The target is a GIY-YIG domain-containing protein from Bacteria candidate phyla.

Target sequence: MWYVYILLCRGNSYYIGITNDLERRFKDHQEGKGGAYTKSHKPIRLVYSEPHPDRSSALKREIQLKKLSRIKKEKLVAEIKITL

Starting nanobody, numbered sequentially: QVQLVESGGGLVQPGGSLRLSCAASGFTFSSFDGRAMGWFRQAPGQGLEAVAAITGSGGNTYYADSVKGRFTISRDNSKNTLYLQMNSLRAEDTAVYYCAASLDQRGGEYYVFAYWGQGTLVTVSS

Computed backbone of the complex, before any changes:
């Protein structure tokens, strides 16, 4: 199972990535091992995730998400928020 | 690795019932008990819709208006399993149903679901 995910980072920016091990990848980002962007733009939390059957599907979706306006990204993030 | 595996989907007539199950495993930072769980669905050509959710303790639940009174979410923390009892099924309930789990994050106004199953197809057709 692959995931396309969005992190909320310091400065109210979104980082979009893909992984097959979301828990490890999120930990890597928190520890500064997630790459140059999240090393310099500290991640605050995961705000979005969606499943994909393979890496190719996740990559295509990542490209689509990166093209969305901030408003459209916020709408997508809101769809999986639930108040309990 | 976290795995969520749904089962119990299938073809059913309108007015019928199905029970979905979701087996969870592989959480490395906290147990199943600490996570909110949910069911989401996606009909052909539609966006993802939250159907139901439940807190780690089972103390609070959420239901979409379209399913209230017909669907019941529950969990068995001793079996690491989430359930959705679906009664009085309608054609508009036809969708792929996904089990979802939160990260081990607490204290916010809302939950964000991070882990997802592969989905199970529910078809309601006469």
């Amino acid at each position: 199972m692959w995931y396309v995910y969005i992190l909320l980072c310091r400065g109210n920016s979104y980082y979009i990535g893909i992984t097959n091990d979301l828990e490890r990848r999120f930990k890597d980002h928190q520890e500064g091992k997630g790459g140059a962007y999240t090393k310099s733009h500290k991640p605050i939390r995961l705000v979005y995730s969606e499943p994909h059957p393979d890496r190719s599907s996740a990559l295509k979706r990542e490209i689509q998400l990166k093209k969305l306006s901030r408003i459209k990204k916020e709408k997508l993030v809101a769809e999986i928020k639930i108040t309990l | 690795q976290v795995q969520l595996v749904e089962s119990g989907g299938g073809l059913v007539q309108p007015g019928g019932s199905l029970r979905l199950s979701c087996a969870a495993s592989g959480f490395t930072f906290s147990s199943f008990d600490g996570r909110a769980m949910g069911w989401f669905r996606q009909a052909p050509g539609q966006g993802l819709e939250a159907v139901a959710a439940i807190t780690g303790s089972g103390g609070n639940t959420y239901y979409a208006d379209s399913v209230k009174g017909r669907f019941t979410i529950s969990r068995d923390n001793s079996k690491n399993t989430l359930y959705l009892q679906m009664n009085s099924l309608r054609a508009e309930d036809t969708a792929v149903y996904y089990c979802a789990a939160s990260l081990d994050q607490r204290g916010g106004e809302y939950y964000v679901f991070a882990y997802w199953g592969q989905g199970t197809l529910v078809t309601v057709s006469s």

None of these binders has been made or tested, so all structures and binding effects are predictions.

## Candidate 1: Y111G

With the starting design as the baseline, Y111G raises predicted affinity. In CDR3, Y111 lies against target L84 and forms a backbone-to-backbone hydrogen bond with target I82. Glycine keeps only the bond, and CDR1 also loses contacts with target E23 and K27. These losses do not explain the gain, but glycine may ease strain in the loop. This design becomes the reference, on which further swaps are built.

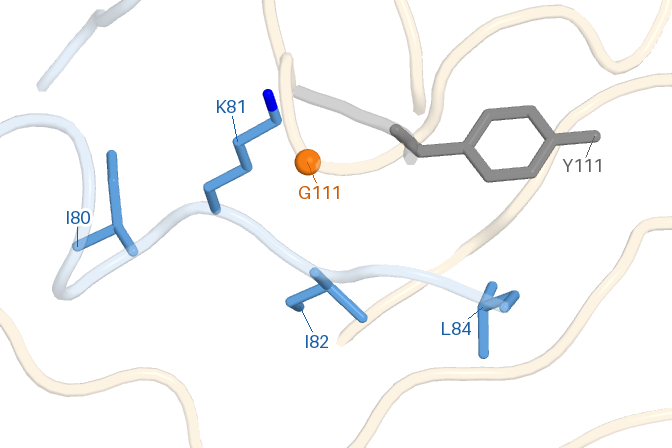
Y111G beside target I80, K81, I82 and L84, with the old side chain gray, the new orange and the target blue. Dashes in these pictures mark polar contacts in a single prediction; the discussion ignores those that don't recur across predictions.

## Candidate 2: E109P+V112L

With E109P+V112L, modelled binding comes out weaker than for the reference. In CDR3, proline grazes target I82 and L84 where glutamate has no stable contact, while leucine meets target L46 and V47 just as valine does. Either a stiffer backbone or extra bulk could be responsible. Both swaps are dropped.

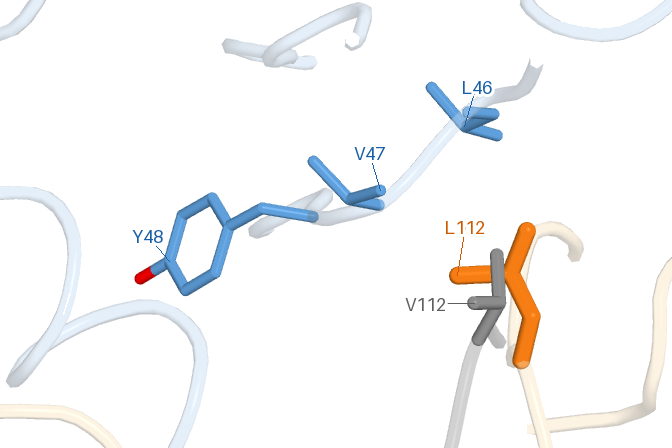
V112L beside target L46, V47 and Y48.

## Candidate 3: N60R

Versus the reference, the N60R variant is predicted to be about as good a binder. In CDR2, asparagine only brushes target L84, whereas the longer arginine hydrogen-bonds to its backbone. Immobilizing a flexible side chain may cost what the bond provides. N60 stays.

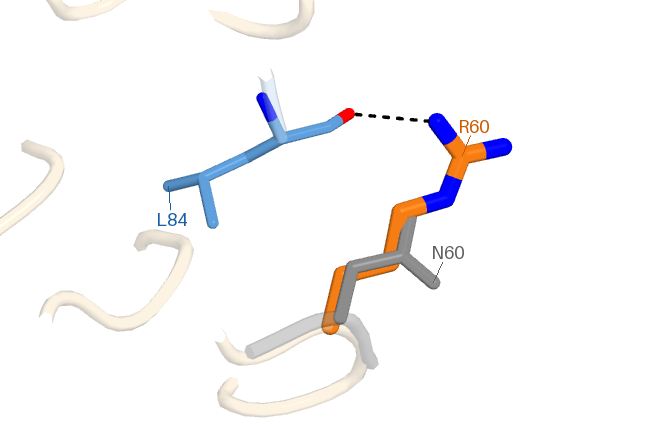
N60R beside target L84.

## Candidate 4: L103W

L103W leaves computed binding essentially as it is. This CDR3 leucine rests on target F26 and L46, and tryptophan's broad ring also reaches L22 and E23. Binder A114 meanwhile loses its hold on target L22, so contact may simply be redistributed. The reference is unchanged.

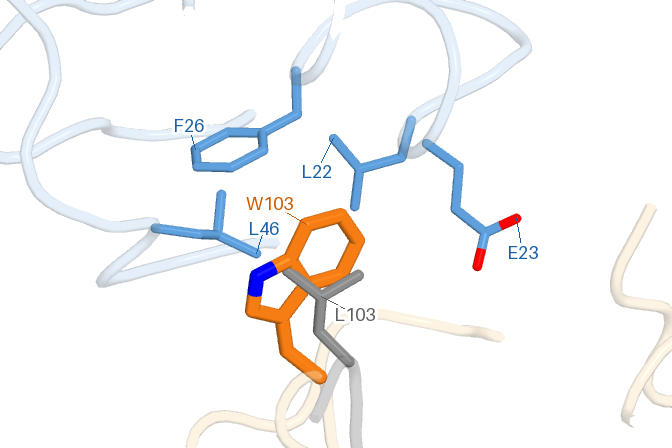
L103W beside target L22, E23, F26 and L46.

## Candidate 5: T55D+L103W

Predicted binding under T55D+L103W is improved. Tryptophan covers the same patch as in candidate 4, while in CDR2, aspartate largely gives up threonine's packing against target L84. Since L103W alone is neutral, T55D appears to help, at least alongside tryptophan, though the contacts do not show why. Both swaps enter the reference.

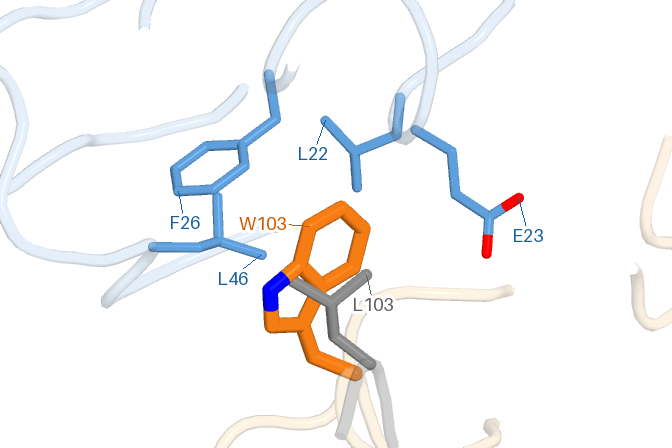
L103W among target L22, E23, F26 and L46.

## Candidate 6: I54L+A114Y

Relative to the reference, I54L+A114Y lowers expected affinity. Either residue at CDR2 position 54 only skims target L84. In CDR3, alanine's backbone bond to target S49 gives way to tyrosine's packing against L22, E23 and L46, with hydrogen bonds to the L22 and E23 backbone. Binder W103 loses target L22, F26 and L46, suggesting that the rings compete for space, although neither swap is isolated. Both are discarded.

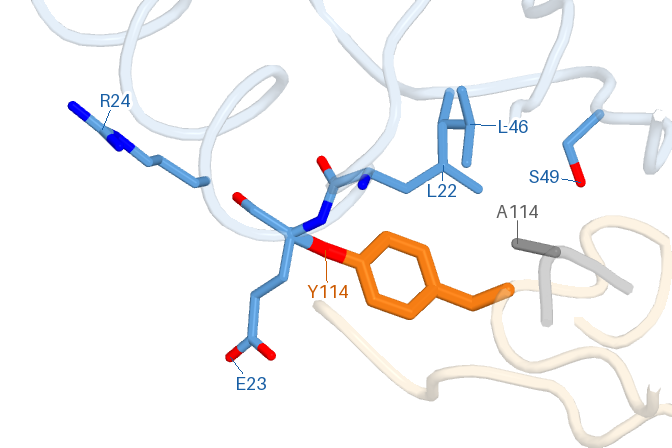
A114Y beside target L22, E23, R24, L46 and S49.

## Candidate 7: Y110F

With Y110F, modelled binding comes out about equal to the reference. The CDR3 tyrosine leans on target R45 and bonds through its backbone to target K81; phenylalanine merely grazes target I82. The old contacts therefore seem to contribute little. Y110 remains.

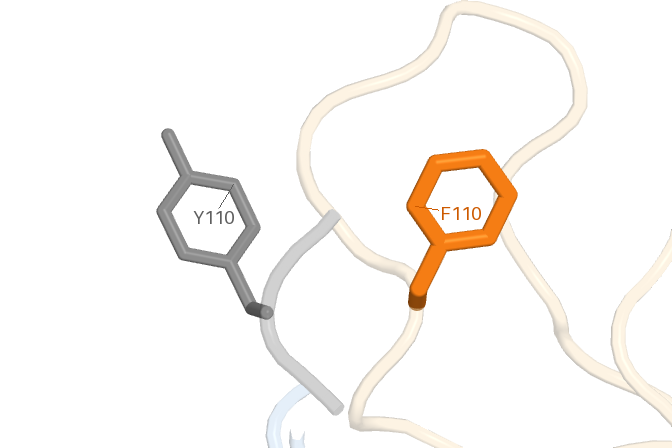
Y110F, with the old binder laid onto the new pose and no target residue near enough to draw.

## Candidate 8: D55N+N60R

Versus the reference, the D55N+N60R variant is predicted to be the weaker binder. Both CDR2 positions go from brushing target L84 to packing against it, and arginine bonds to its backbone. N60R is neutral on an earlier reference, which casts suspicion on losing aspartate's negative charge or on the combination. Neither swap is kept.

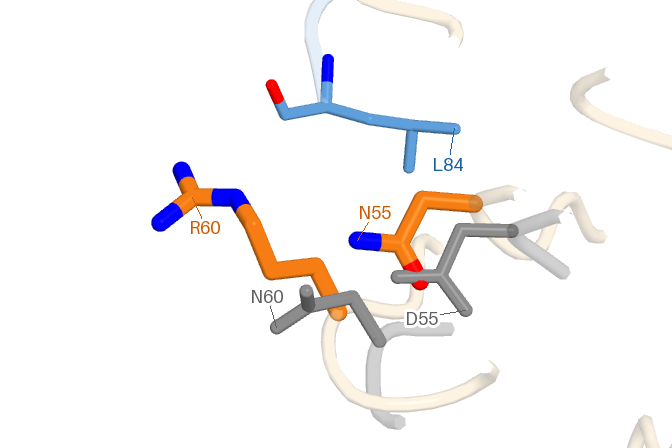
D55N and N60R beside target L84.

## Candidate 9: E109S

E109S strengthens computed binding. Glutamate at this CDR3 position has no lasting partner, but serine hydrogen-bonds to the backbone of L46, in a target strand. Its small hydroxyl group plausibly fits where a long, charged side chain cannot. Binder D55 also settles against target L84. The swap joins the reference.

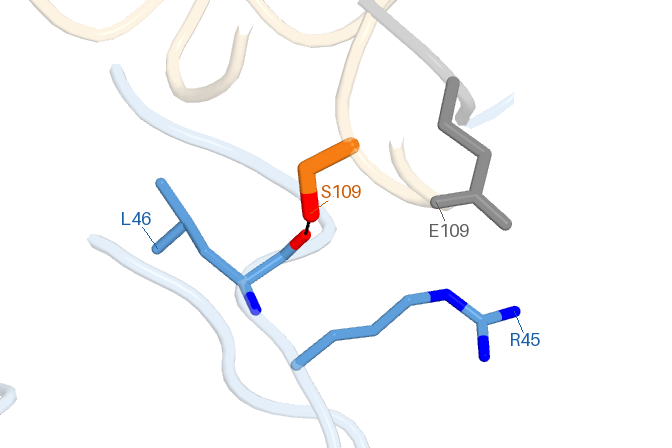
E109S beside target R45 and L46, with the old binder laid onto the new pose.

## Candidate 10: G111Y

Predicted binding under G111Y is severely impaired. Tyrosine keeps the backbone bond with target I82 and returns to target L84, which binder D55 leaves. Other contacts appear, including a salt bridge from binder R35 to target E23. As in candidate 1, the richer contacts accompany weaker modelled binding, consistent with a loop that prefers glycine. G111 stays.

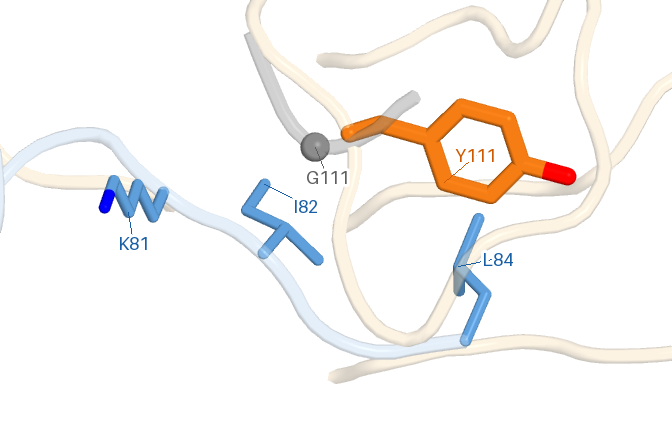
G111Y beside target K81, I82 and L84.

## Candidate 11: S30D+G111Y

With the reference as the baseline, S30D+G111Y sharply lowers predicted affinity. CDR1 position 30 makes no stable target contact before or after. Tyrosine again adds packing against target L84, and binder W116 loses target E50. G111Y alone suffices for a large loss, and S30D does not rescue it. Both are rejected.

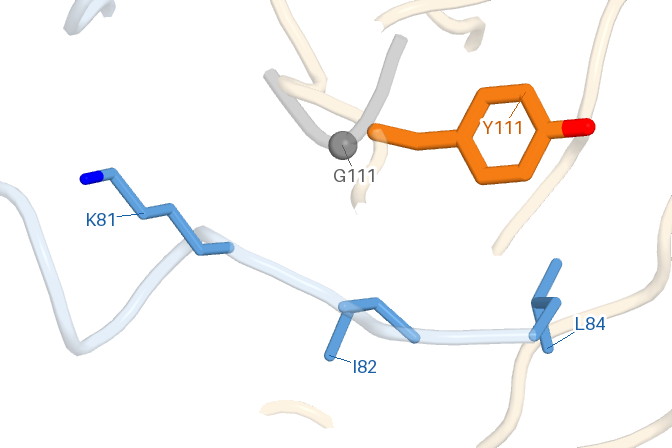
G111Y near target K81, I82 and L84.

## Candidate 12: D33S

With D33S, modelled binding comes out weaker than for the reference. Neither residue at this CDR1 position steadily touches the target, though binder D55 slips off target L84. The effect is presumably indirect, through loop shape or charge. D33 is retained.

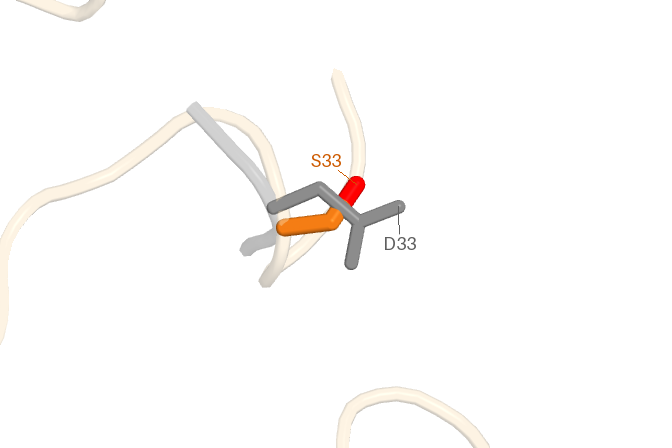
D33S, with no target residue near enough to draw.

## Candidate 13: R106D

Versus the reference, the R106D variant is expected to be the weaker binder. This CDR3 charge reversal neither makes nor breaks a direct contact, but binder D55 again loses its packing against target L84. The contacts offer no firm explanation. R106 stays.

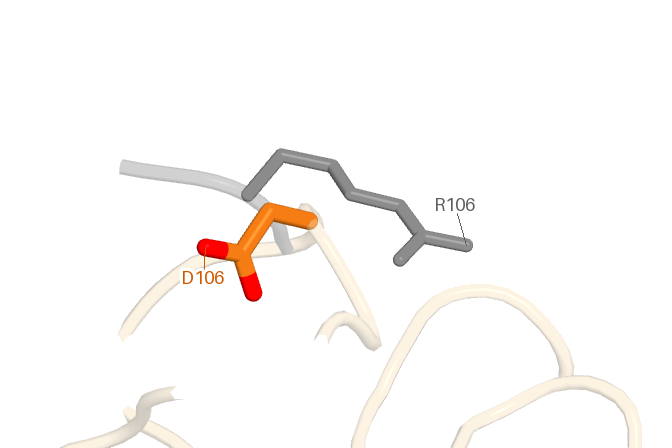
R106D, with no target residue close enough to show.

## Candidate 14: A114L

A114L greatly weakens computed binding. Alanine lightly touches target L22, L46 and S49, whereas leucine presses against L22, E23 and F26 on the target helix. Binder W103 loses target L22 and L46. This echoes candidate 6 and suggests that bulk at position 114 crowds the tryptophan. A114 remains.

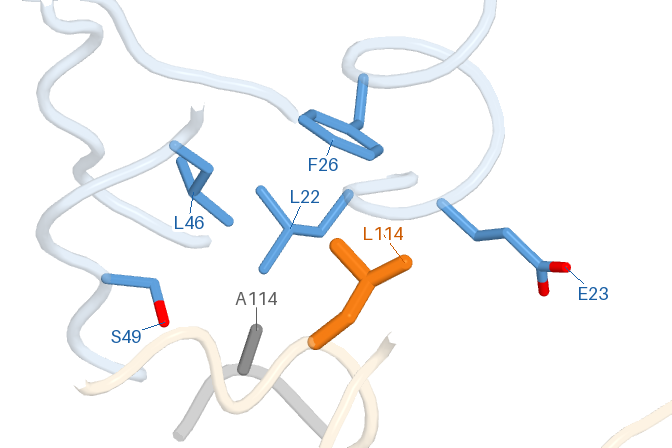
A114L beside target L22, E23, F26, L46 and S49.

## Candidate 15: A53I

Predicted binding under A53I is impaired. This CDR2 alanine already fits against target I82 and L84. Isoleucine gains no new partner, and binder A50 loses target I82, so the branched side chain may wedge the surfaces apart. The swap is dropped.

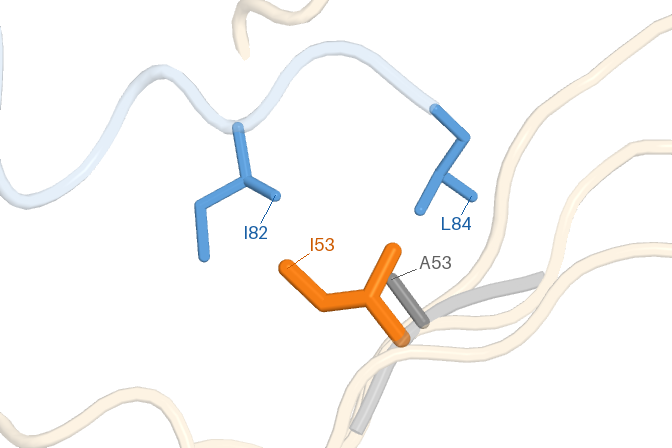
A53I beside target I82 and L84.

## Candidate 16: S30D+D55S

Relative to the reference, S30D+D55S raises predicted affinity. Position 30 still has no steady target contact, and serine at 55 only grazes target L84, where aspartate packs. A smaller residue may suit that spot while D30 preserves the net charge, but neither swap can be credited separately. Both are carried forward.

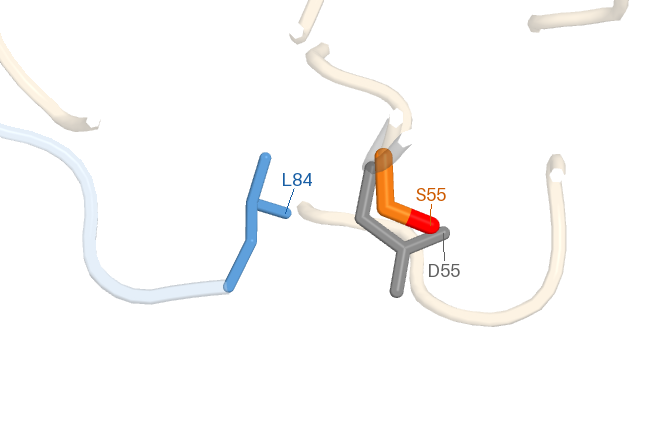
D55S beside target L84.

## What the predictions favor

The best design is candidate 16, which carries S30D+T55S+L103W+E109S+Y111G and is predicted to bind far better than the starting nanobody.

Final sequence: QVQLVESGGGLVQPGGSLRLSCAASGFTFDSFDGRAMGWFRQAPGQGLEAVAAISGSGGNTYYADSVKGRFTISRDNSKNTLYLQMNSLRAEDTAVYYCAASWDQRGGSYGVFAYWGQGTLVTVSS

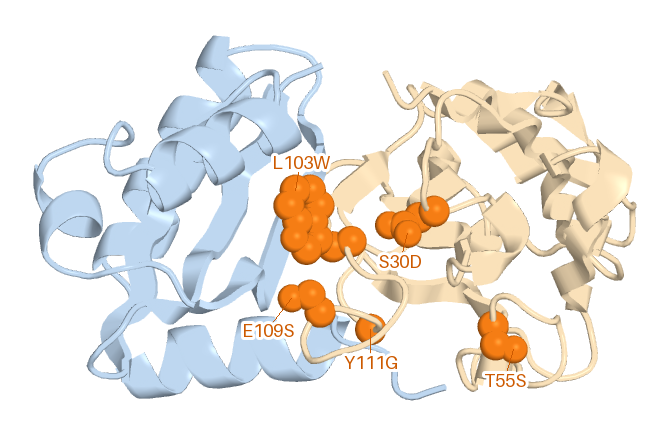
The final complex, with the target pale blue, the binder pale orange and side chains that differ from the start as orange spheres.

The predictions favor a largely hydrophobic interface. Binder F40, A50, A53, Y62 and F113 gather around target I82, while G111 pairs with its backbone. On the target helix, binder W103 covers L22 and F26, and Y115 hydrogen-bonds to E23, although leucine at 103 does about as well in the direct comparison. Along the target strand, binder V112 packs against L46 through Y48, W116 meets S49 through P51, and a small polar serine at 109 bonds to the L46 backbone.

They also favor keeping certain binder positions small: glycine at 111 and alanine at 53 and 114. Tyrosine at 111 and leucine at 114 are the swaps most worth avoiding, and D33 and R106 are best retained despite lacking steady target contacts. Added contact alone is a poor guide to predicted affinity here, especially when it displaces a neighbor.